Reshaping an antibody Fv against a bacterial heavy-metal-associated domain

The starting design is an antibody Fv that sits on a mostly loop-built, acidic face of a bacterial heavy-metal-associated domain-containing protein. All structures and effects on binding described here come from computation, not measurement.

Target sequence: MKKSYKIEVDCANCANLVENAARKVSGVKTLTISFMTQKMKIEYEDDVHPEEVLKEIIRVAKRIEPDFNVL

Starting design: VH: EVKLVESGGGLVQPGGSLRLACATSGFPFSDYAMSWVRQPPGKALEWLGFIRSKAQGETTEYSASVKGRFTISRDNSQSSLYLQMNTLRAEDSATYYCARGSERRPLRFAYWGQGTLVTVSA VL: DIVMTQSPSSLAVSAGEKVTMNCKSSQSLFDDDDDENYLAWYQQKPGQSPKLLIYWASIRKSGVPDRFTGSGSGTDFALTISSVQAEDLAVYYCKQALSGVTFGGGTKLEIK

Here is the predicted structure of the unmutated complex.
């Protein structure tokens, strides 16, 4: 299942670091972050709860970049 | 913890020059765009300009009110932002703030310094 | 340049009252590519630096009480405080960031 999220991230390097870390979260098949468009696109694995996976993605992201936000 | 601390304010005569500094800590300074904003006593906030991140070439933009007189620069090795003010006028008297905004555009100034007071008086 | 006009310039209310203050821009702040309005609201309490309240016209910054609501689109925007508290004594500024940066003239809120 694919979903696109509007995000807030204030620096391009921050976006890259969050992207790399979020790709490793269990339940993520693919994940991209675009600093220029301020969007995060996620393809979830089958048989996962996207909302639970997203909460973990946000937790991991905020540990790297506290000002990261999903809008 | 993100911290911004301005310094270098003081009393200066019209036509004089002054250099302000903004010392930063708690974030990867070179990755962020930085702005200067001023506020004359009892008056509204006025954005002066910004300098882009290292990755964006550290290019600058200025408001019309200060273009040609003020220069924004940064020293990424010292995590410091600077404002060189030349040809100062009485209307430049204000508290000067530095603020961190988005590298992409300065929509959300989530972090501000305490300000430094500049008084231009004969 | 985009001109930002705030109204009223000042107002005084009793604690617990609802207030709405307005911000108008000389041109639309809506960006088709981002599908958002480049408008933010700041609070400045006496003797303090400005504090970000609202960005993207309606998104509260983390830690801002939910009594603060941003609304509007295009050229007409509002900040509403649903039940004013004593600590809300401040000047409120709107700011556009679509083309350069421009602050409004501010609205001073006083508590009777």
């Amino acid at each position: 299942m694919k979903k696109s999220y509007k995000i807030e991230v204030d620096c391009a390097n921050c976006a890259n670091l969050v992207e790399n870390a979020a790709r490793k979260v269990s339940g993520v098949k693919t994940l991209t972050i675009s600093f220029m468009t301020q969007k995060m696109k996620i393809e979830y694995e089958d048989d996962v709860h996207p909302e639970e996976v997203l909460k973990e993605i946000i937790r991991v992201a905020k540990r790297i970049e506290p000002d990261f936000n999903v809008l | 913890e993100v911290k911004l601390v301005e310094s270098g304010g003081g009393l200066v005569q019209p036509g004089g020059s002054l250099r302000l500094a903004c010392a930063t800590s708690g974030f990867p300074f070179s990755d962020y765009a930085m702005s200067w904003v001023r506020q004359p006593p009892g008056k509204a906030l006025e954005w002066l300009g910004f300098i882009r991140s290292k990755a964006q070439g550290e290019t600058t933009e200025y408001s019309a009110s200060v273009k040609g007189r003020f220069t924004i620069s940064r020293d990424n090795s010292q995590s410091s932002l600077y404002l060189q003010m030349n040809t100062l006028r009485a209307e430049d008297s204000a508290t000067y703030y530095c603020a961190r905004g988005s590298e992409r555009r300065p929509l959300r100034f989530a972090y501000w310094g305490q300000g430094t007071l500049v008084t231009v008086s004969a | 340049d985009i001109v930002m006009t705030q109204s009223p310039s000042s107002l005084a209310v009793s604690a617990g009252e609802k207030v709405t203050m307005n911000c108008k821009s000389s041109q639309s702040l809506f960006d088709d590519d981002d599908d958002e309005n480049y408008l933010a609201w700041y609070q400045q309490k006496p003797g303090q630096s400005p504090k970000l309240l609202i960005y993207w016209a309606s998104i509260r910054k983390s830690g801002v009480p939910d009594r603060f609501t941003g609304s509007g689109s295009g050229t007409d925007f509002a900040l509403t405080i649903s039940s004013v508290q004593a600590e809300d004594l401040a000047v409120y500024y709107c700011k556009q960031a679509l083309s350069g940066v421009t602050f409004g003239g501010g609205t001073k809120l006083e508590i009777k």

Numbering runs sequentially along each chain and follows no antibody scheme. In CDR-H3, heavy E103 pairs backbone to backbone with target D10, heavy R100 and R108 form salt bridges among target E8, D10 and D67, and heavy R104 rests against target F35 and Q38. Heavy D31 and Y32 of CDR-H1 cover target C11, N13 and C14. Light D34 and E36 engage target K6, while light Y55, W56 and I59 meet target E8, N69 and L71. Each trial is compared with the reference, the best design so far.

The first trial, heavy S102P, leaves predicted affinity about the same. Proline lies against target D10 just as serine does, suggesting that either small residue fits this part of CDR-H3. Some polar contacts shift nearby, and the starting design remains the reference.

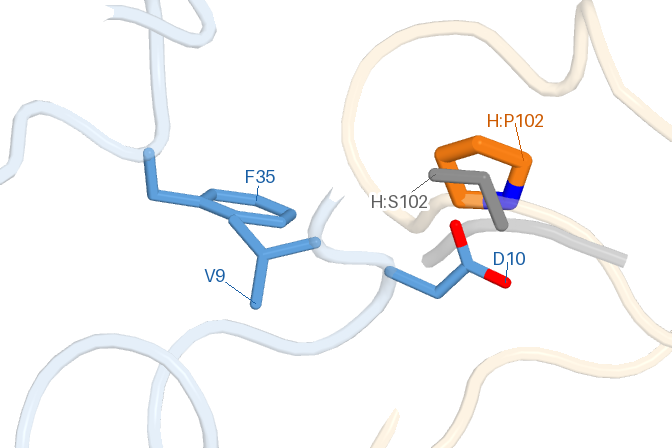
Heavy S102P beside target V9, D10 and F35, with the old side chain in gray, the new one in orange and target residues in blue. Throughout, dashed lines are the polar contacts of just the one model drawn; some don't hold up in repeat predictions, and the text doesn't count them.

Heavy P106L is predicted to stabilize the complex and joins the reference. Neither residue makes a lasting contact with the target. Elsewhere, heavy R108 settles against target D67 and gives up its salt bridge to target E8. Removing proline may let CDR-H3 adjust its backbone, but the contacts do not establish a cause.

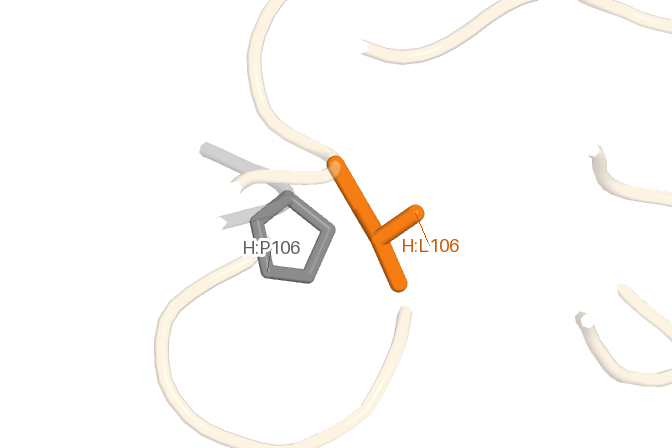
Heavy P106L, with no target residue near enough to be drawn.

With light K61Y, predicted affinity rises, and the mutation is kept. The lysine in CDR-L2 only grazes target D67, whereas tyrosine lies against it and forms a hydrogen bond. A ring that reaches the aspartate apparently offers more than an opposite charge that scarcely engages it.

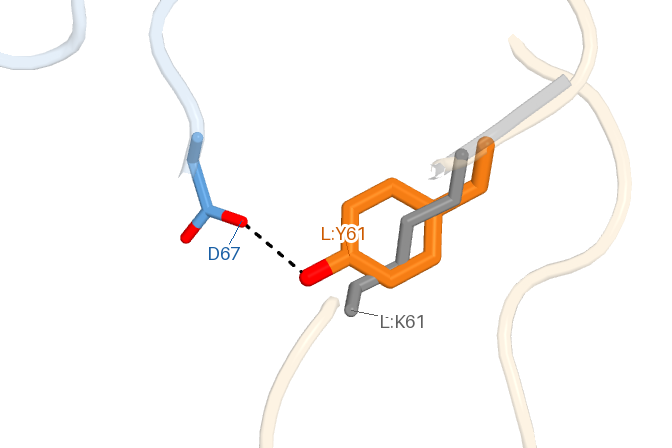
Light K61Y next to target D67.

Light I59T is inferior by the score and is dropped. Isoleucine packs against target L71, but the smaller, polar threonine only brushes L71 and N69. The likely cost is the lost hydrophobic contact with the leucine.

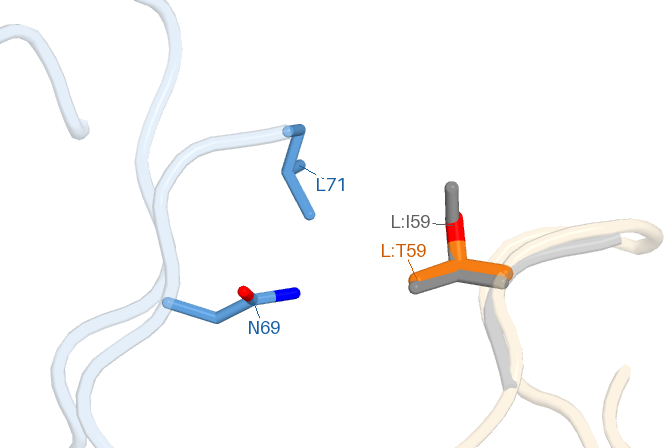
Light I59T with target N69 and L71.

Light Y61D is expected to hurt, so tyrosine stays. Aspartate loses both the packing and the hydrogen bond to target D67, and brings a negative charge toward an acidic surface. Heavy R108 picks up a salt bridge to D67, which evidently does not compensate.

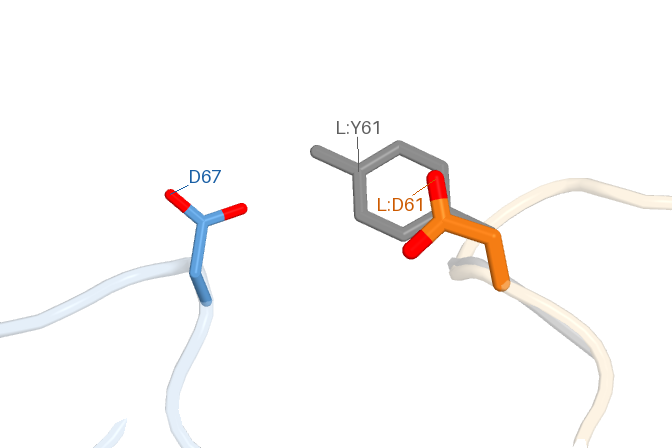
Light Y61D near target D67.

Predicted affinity falls sharply with light Y55F, which is discarded. This framework tyrosine packs against target E8 and hydrogen-bonds to target N69. Phenylalanine keeps the packing and also touches target L71, but cannot make the hydrogen bond. Since the side chains differ only by a hydroxyl, that group appears to matter greatly.

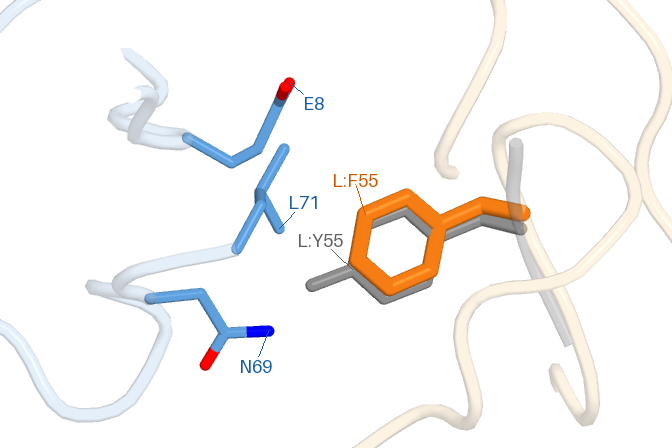
Light Y55F among target E8, N69 and L71.

Heavy R108I is predicted to destabilize the complex severely and is not kept. Arginine lies along target E8, forms a salt bridge with target D10 and hydrogen-bonds to the backbone of target D67. Short, nonpolar isoleucine can supply neither polar interaction, a plausible cause. The variant cannot be placed reliably on the target, so its contacts are unknown.

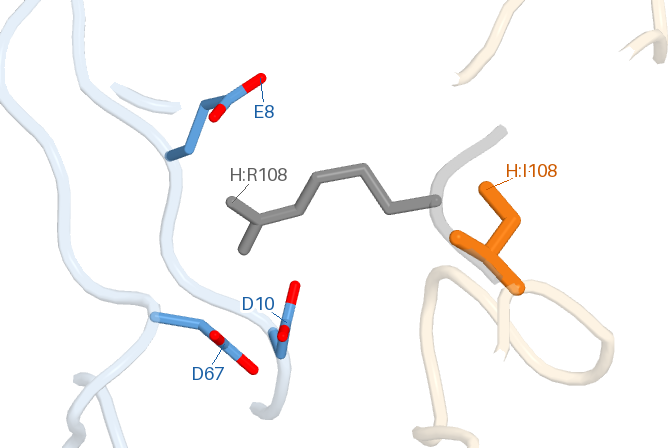
Heavy R108I with target E8, D10 and D67.

The combination heavy Y32R/heavy R104M/light Y61F is far inferior by the score, and the reference stands. Heavy R32 adds salt bridges to target D10 and E65. Heavy M104 still packs against target F35 and M36 but loses the arginine's hydrogen bond to the M36 backbone. Light F61 stays against target D67 without the tyrosine's hydrogen bond. The blame cannot be assigned to one mutation, but added salt bridges clearly do not guarantee a better prediction.

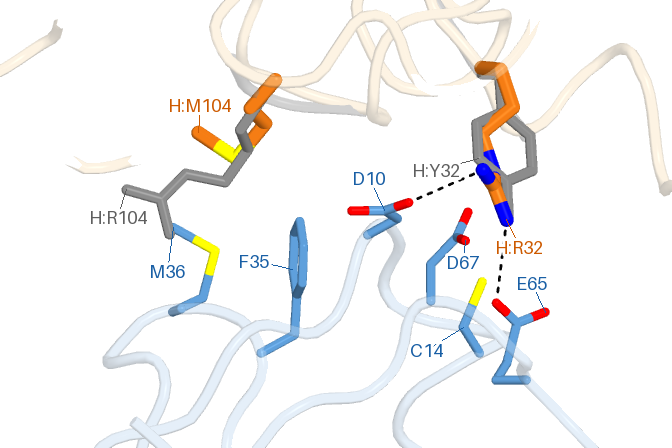
Heavy Y32R and R104M with target D10, C14, F35, M36, E65 and D67.

Heavy D31W lowers predicted affinity and is set aside. Aspartate touches target C11 in the reference, while tryptophan spreads over target C11, N13 and L17, and neighboring heavy Y32 gains contacts too. These additions do not explain the decline, though a bulky hydrophobic ring may suit this partly polar spot poorly.

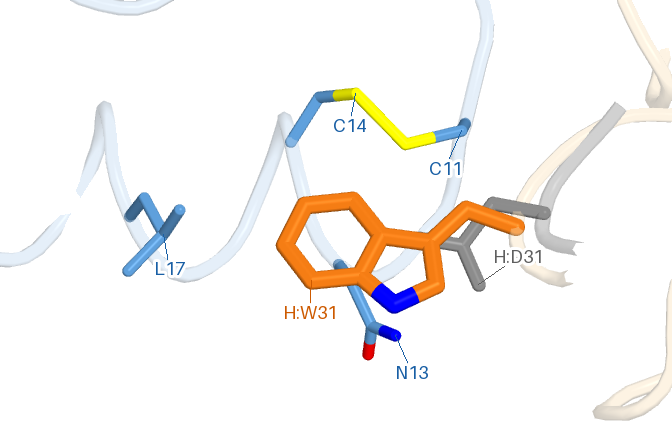
Heavy D31W beside target C11, N13, C14 and L17.

Light Y55E is expected to hurt badly and is rejected. The ring's packing on target E8 and the hydrogen bond to target N69 both disappear, and the new carboxylate sits close to that of E8. Light I59 also loses hold of target L71. Charge repulsion probably compounds the loss of the tyrosine's contacts.

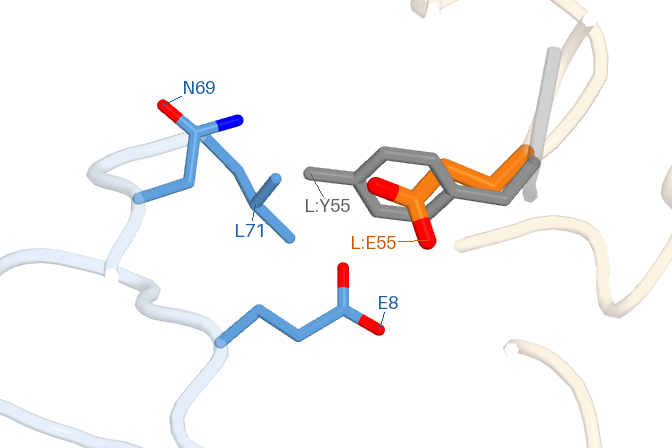
Light Y55E with target E8, N69 and L71.

Heavy G101V raises predicted affinity by a wide margin and enters the reference. Glycine has no stable contact with the target, and valine only skims target D10. Around it, heavy D31 gains packing and a hydrogen bond with target N13, and heavy Y32 meets target C11, while heavy D31 and E103 lose some other contacts. Direct contact hardly explains so large a gain. Valine may instead restrict the flexible CDR-H3 backbone to a favorable shape.

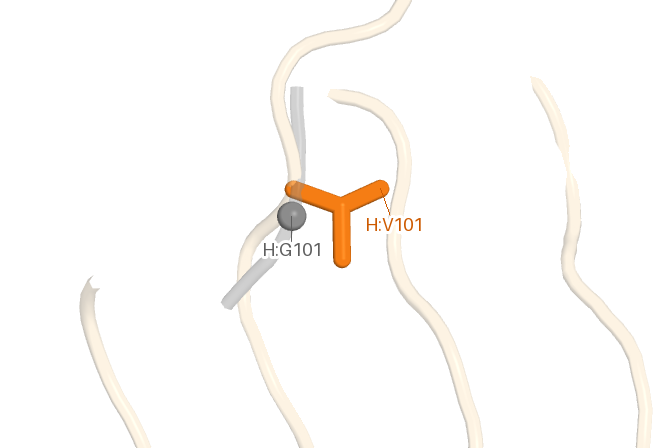
Heavy G101V, with no target residue close enough to appear.

Light E36D makes little difference by the score, and the reference is unchanged. The shorter aspartate loses glutamate's salt bridge to target K6, which suggests that this bridge contributes little.

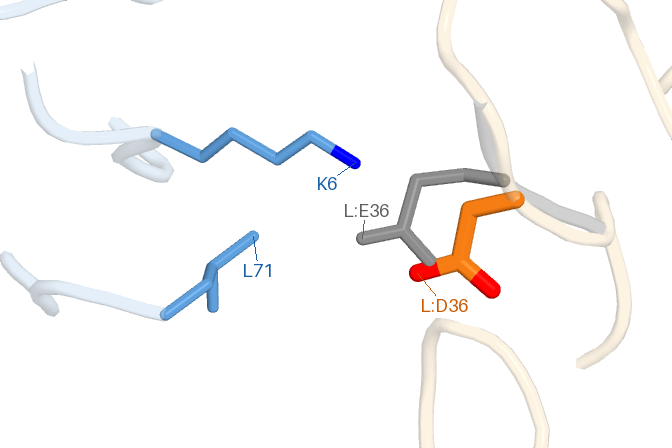
Light E36D near target K6 and L71.

Together, heavy R105H/heavy Y111H/light E36D are expected to help, and all three are carried forward. Heavy R105 rests on target Q38, whereas its histidine replacement hydrogen-bonds to target E8. Heavy H111 preserves the tyrosine's packing and hydrogen bond with target D67, and this time light D36 retains the salt bridge to target K6. Because light E36D alone is neutral, the histidines are the likelier source of the gain, though neither is tested separately.

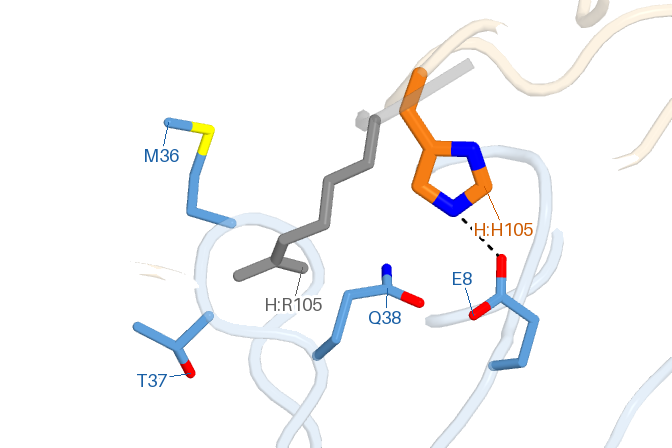
Heavy R105H with target E8, M36, T37 and Q38.

With heavy E103Y, predicted affinity falls steeply, so glutamate stays. In the reference it pairs with the backbone of target D10, packs against target C11 and F35, and hydrogen-bonds to the backbone of target A12. The variant yields no trustworthy binding arrangement. Tyrosine may be too bulky for this niche and unable to reproduce the bond to A12.

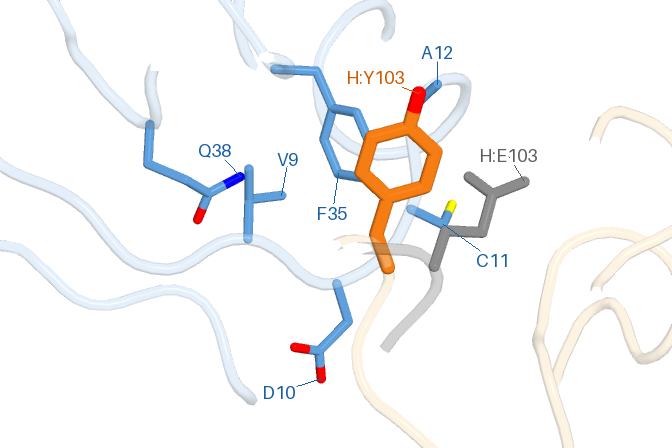
Heavy E103Y, laid onto the earlier design's pose, with target V9, D10, C11, A12, F35 and Q38.

Light D35S/Y55A/W56Q is predicted to destabilize the complex greatly and is not adopted. Light S35 loses a marginal contact with target K6, and light A55 gives up the tyrosine's contacts with target E8, N69 and L71. Light Q56 only grazes the surface, without the tryptophan's hydrogen bond to E8. Several CDR-H3 polar contacts vanish as well. The result fits the earlier sensitivity of light Y55, but the three effects cannot be separated.

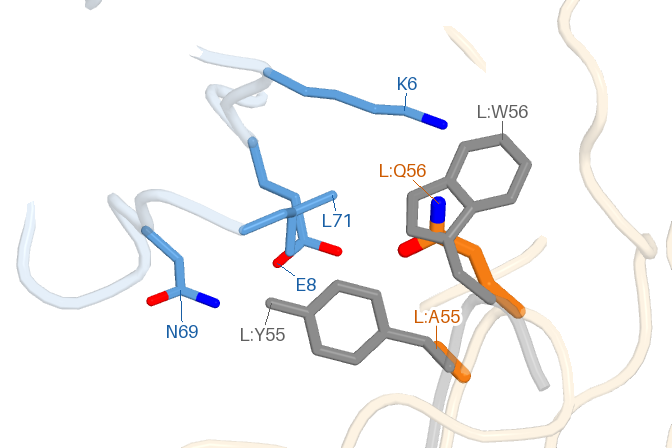
Light Y55A and W56Q with target K6, E8, N69 and L71.

The best design overall carries heavy G101V/R105H/P106L/Y111H and light E36D/K61Y. It is far superior to the start by the score, and its interface is modelled with confidence.

Final design: VH: EVKLVESGGGLVQPGGSLRLACATSGFPFSDYAMSWVRQPPGKALEWLGFIRSKAQGETTEYSASVKGRFTISRDNSQSSLYLQMNTLRAEDSATYYCARVSERHLLRFAHWGQGTLVTVSA VL: DIVMTQSPSSLAVSAGEKVTMNCKSSQSLFDDDDDDNYLAWYQQKPGQSPKLLIYWASIRYSGVPDRFTGSGSGTDFALTISSVQAEDLAVYYCKQALSGVTFGGGTKLEIK

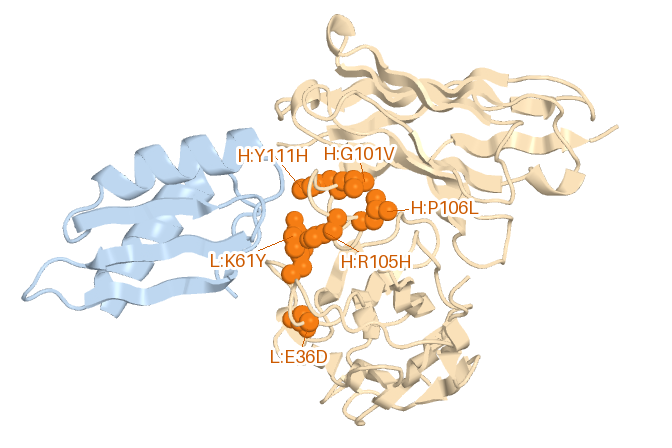
The whole final complex, with the target in pale blue, the binder in pale orange and side chains that differ from the start as orange spheres.

The predictions favor a binder that meets target E8, D10, E65 and D67 with well-placed positive charges and hydrogen-bond donors. Heavy R108 appears central, supported by heavy R100 and the histidines at heavy 105 and 111, while heavy E103 fits against the target loop from D10 to A12. On the light chain, the predictions favor tyrosine at 55 for target E8 and N69, tyrosine at 61 for target D67, and hydrophobic isoleucine at 59 for target L71. Within CDR-H3, they prefer valine at heavy 101 and leucine at heavy 106, perhaps for loop shape, while heavy 102 and light 36 tolerate the changes tried. They disfavor acids at light 55 and 61, loss of the light Y55 hydroxyl or the heavy R108 side chain, and the large aromatics tried at heavy 31 and 103.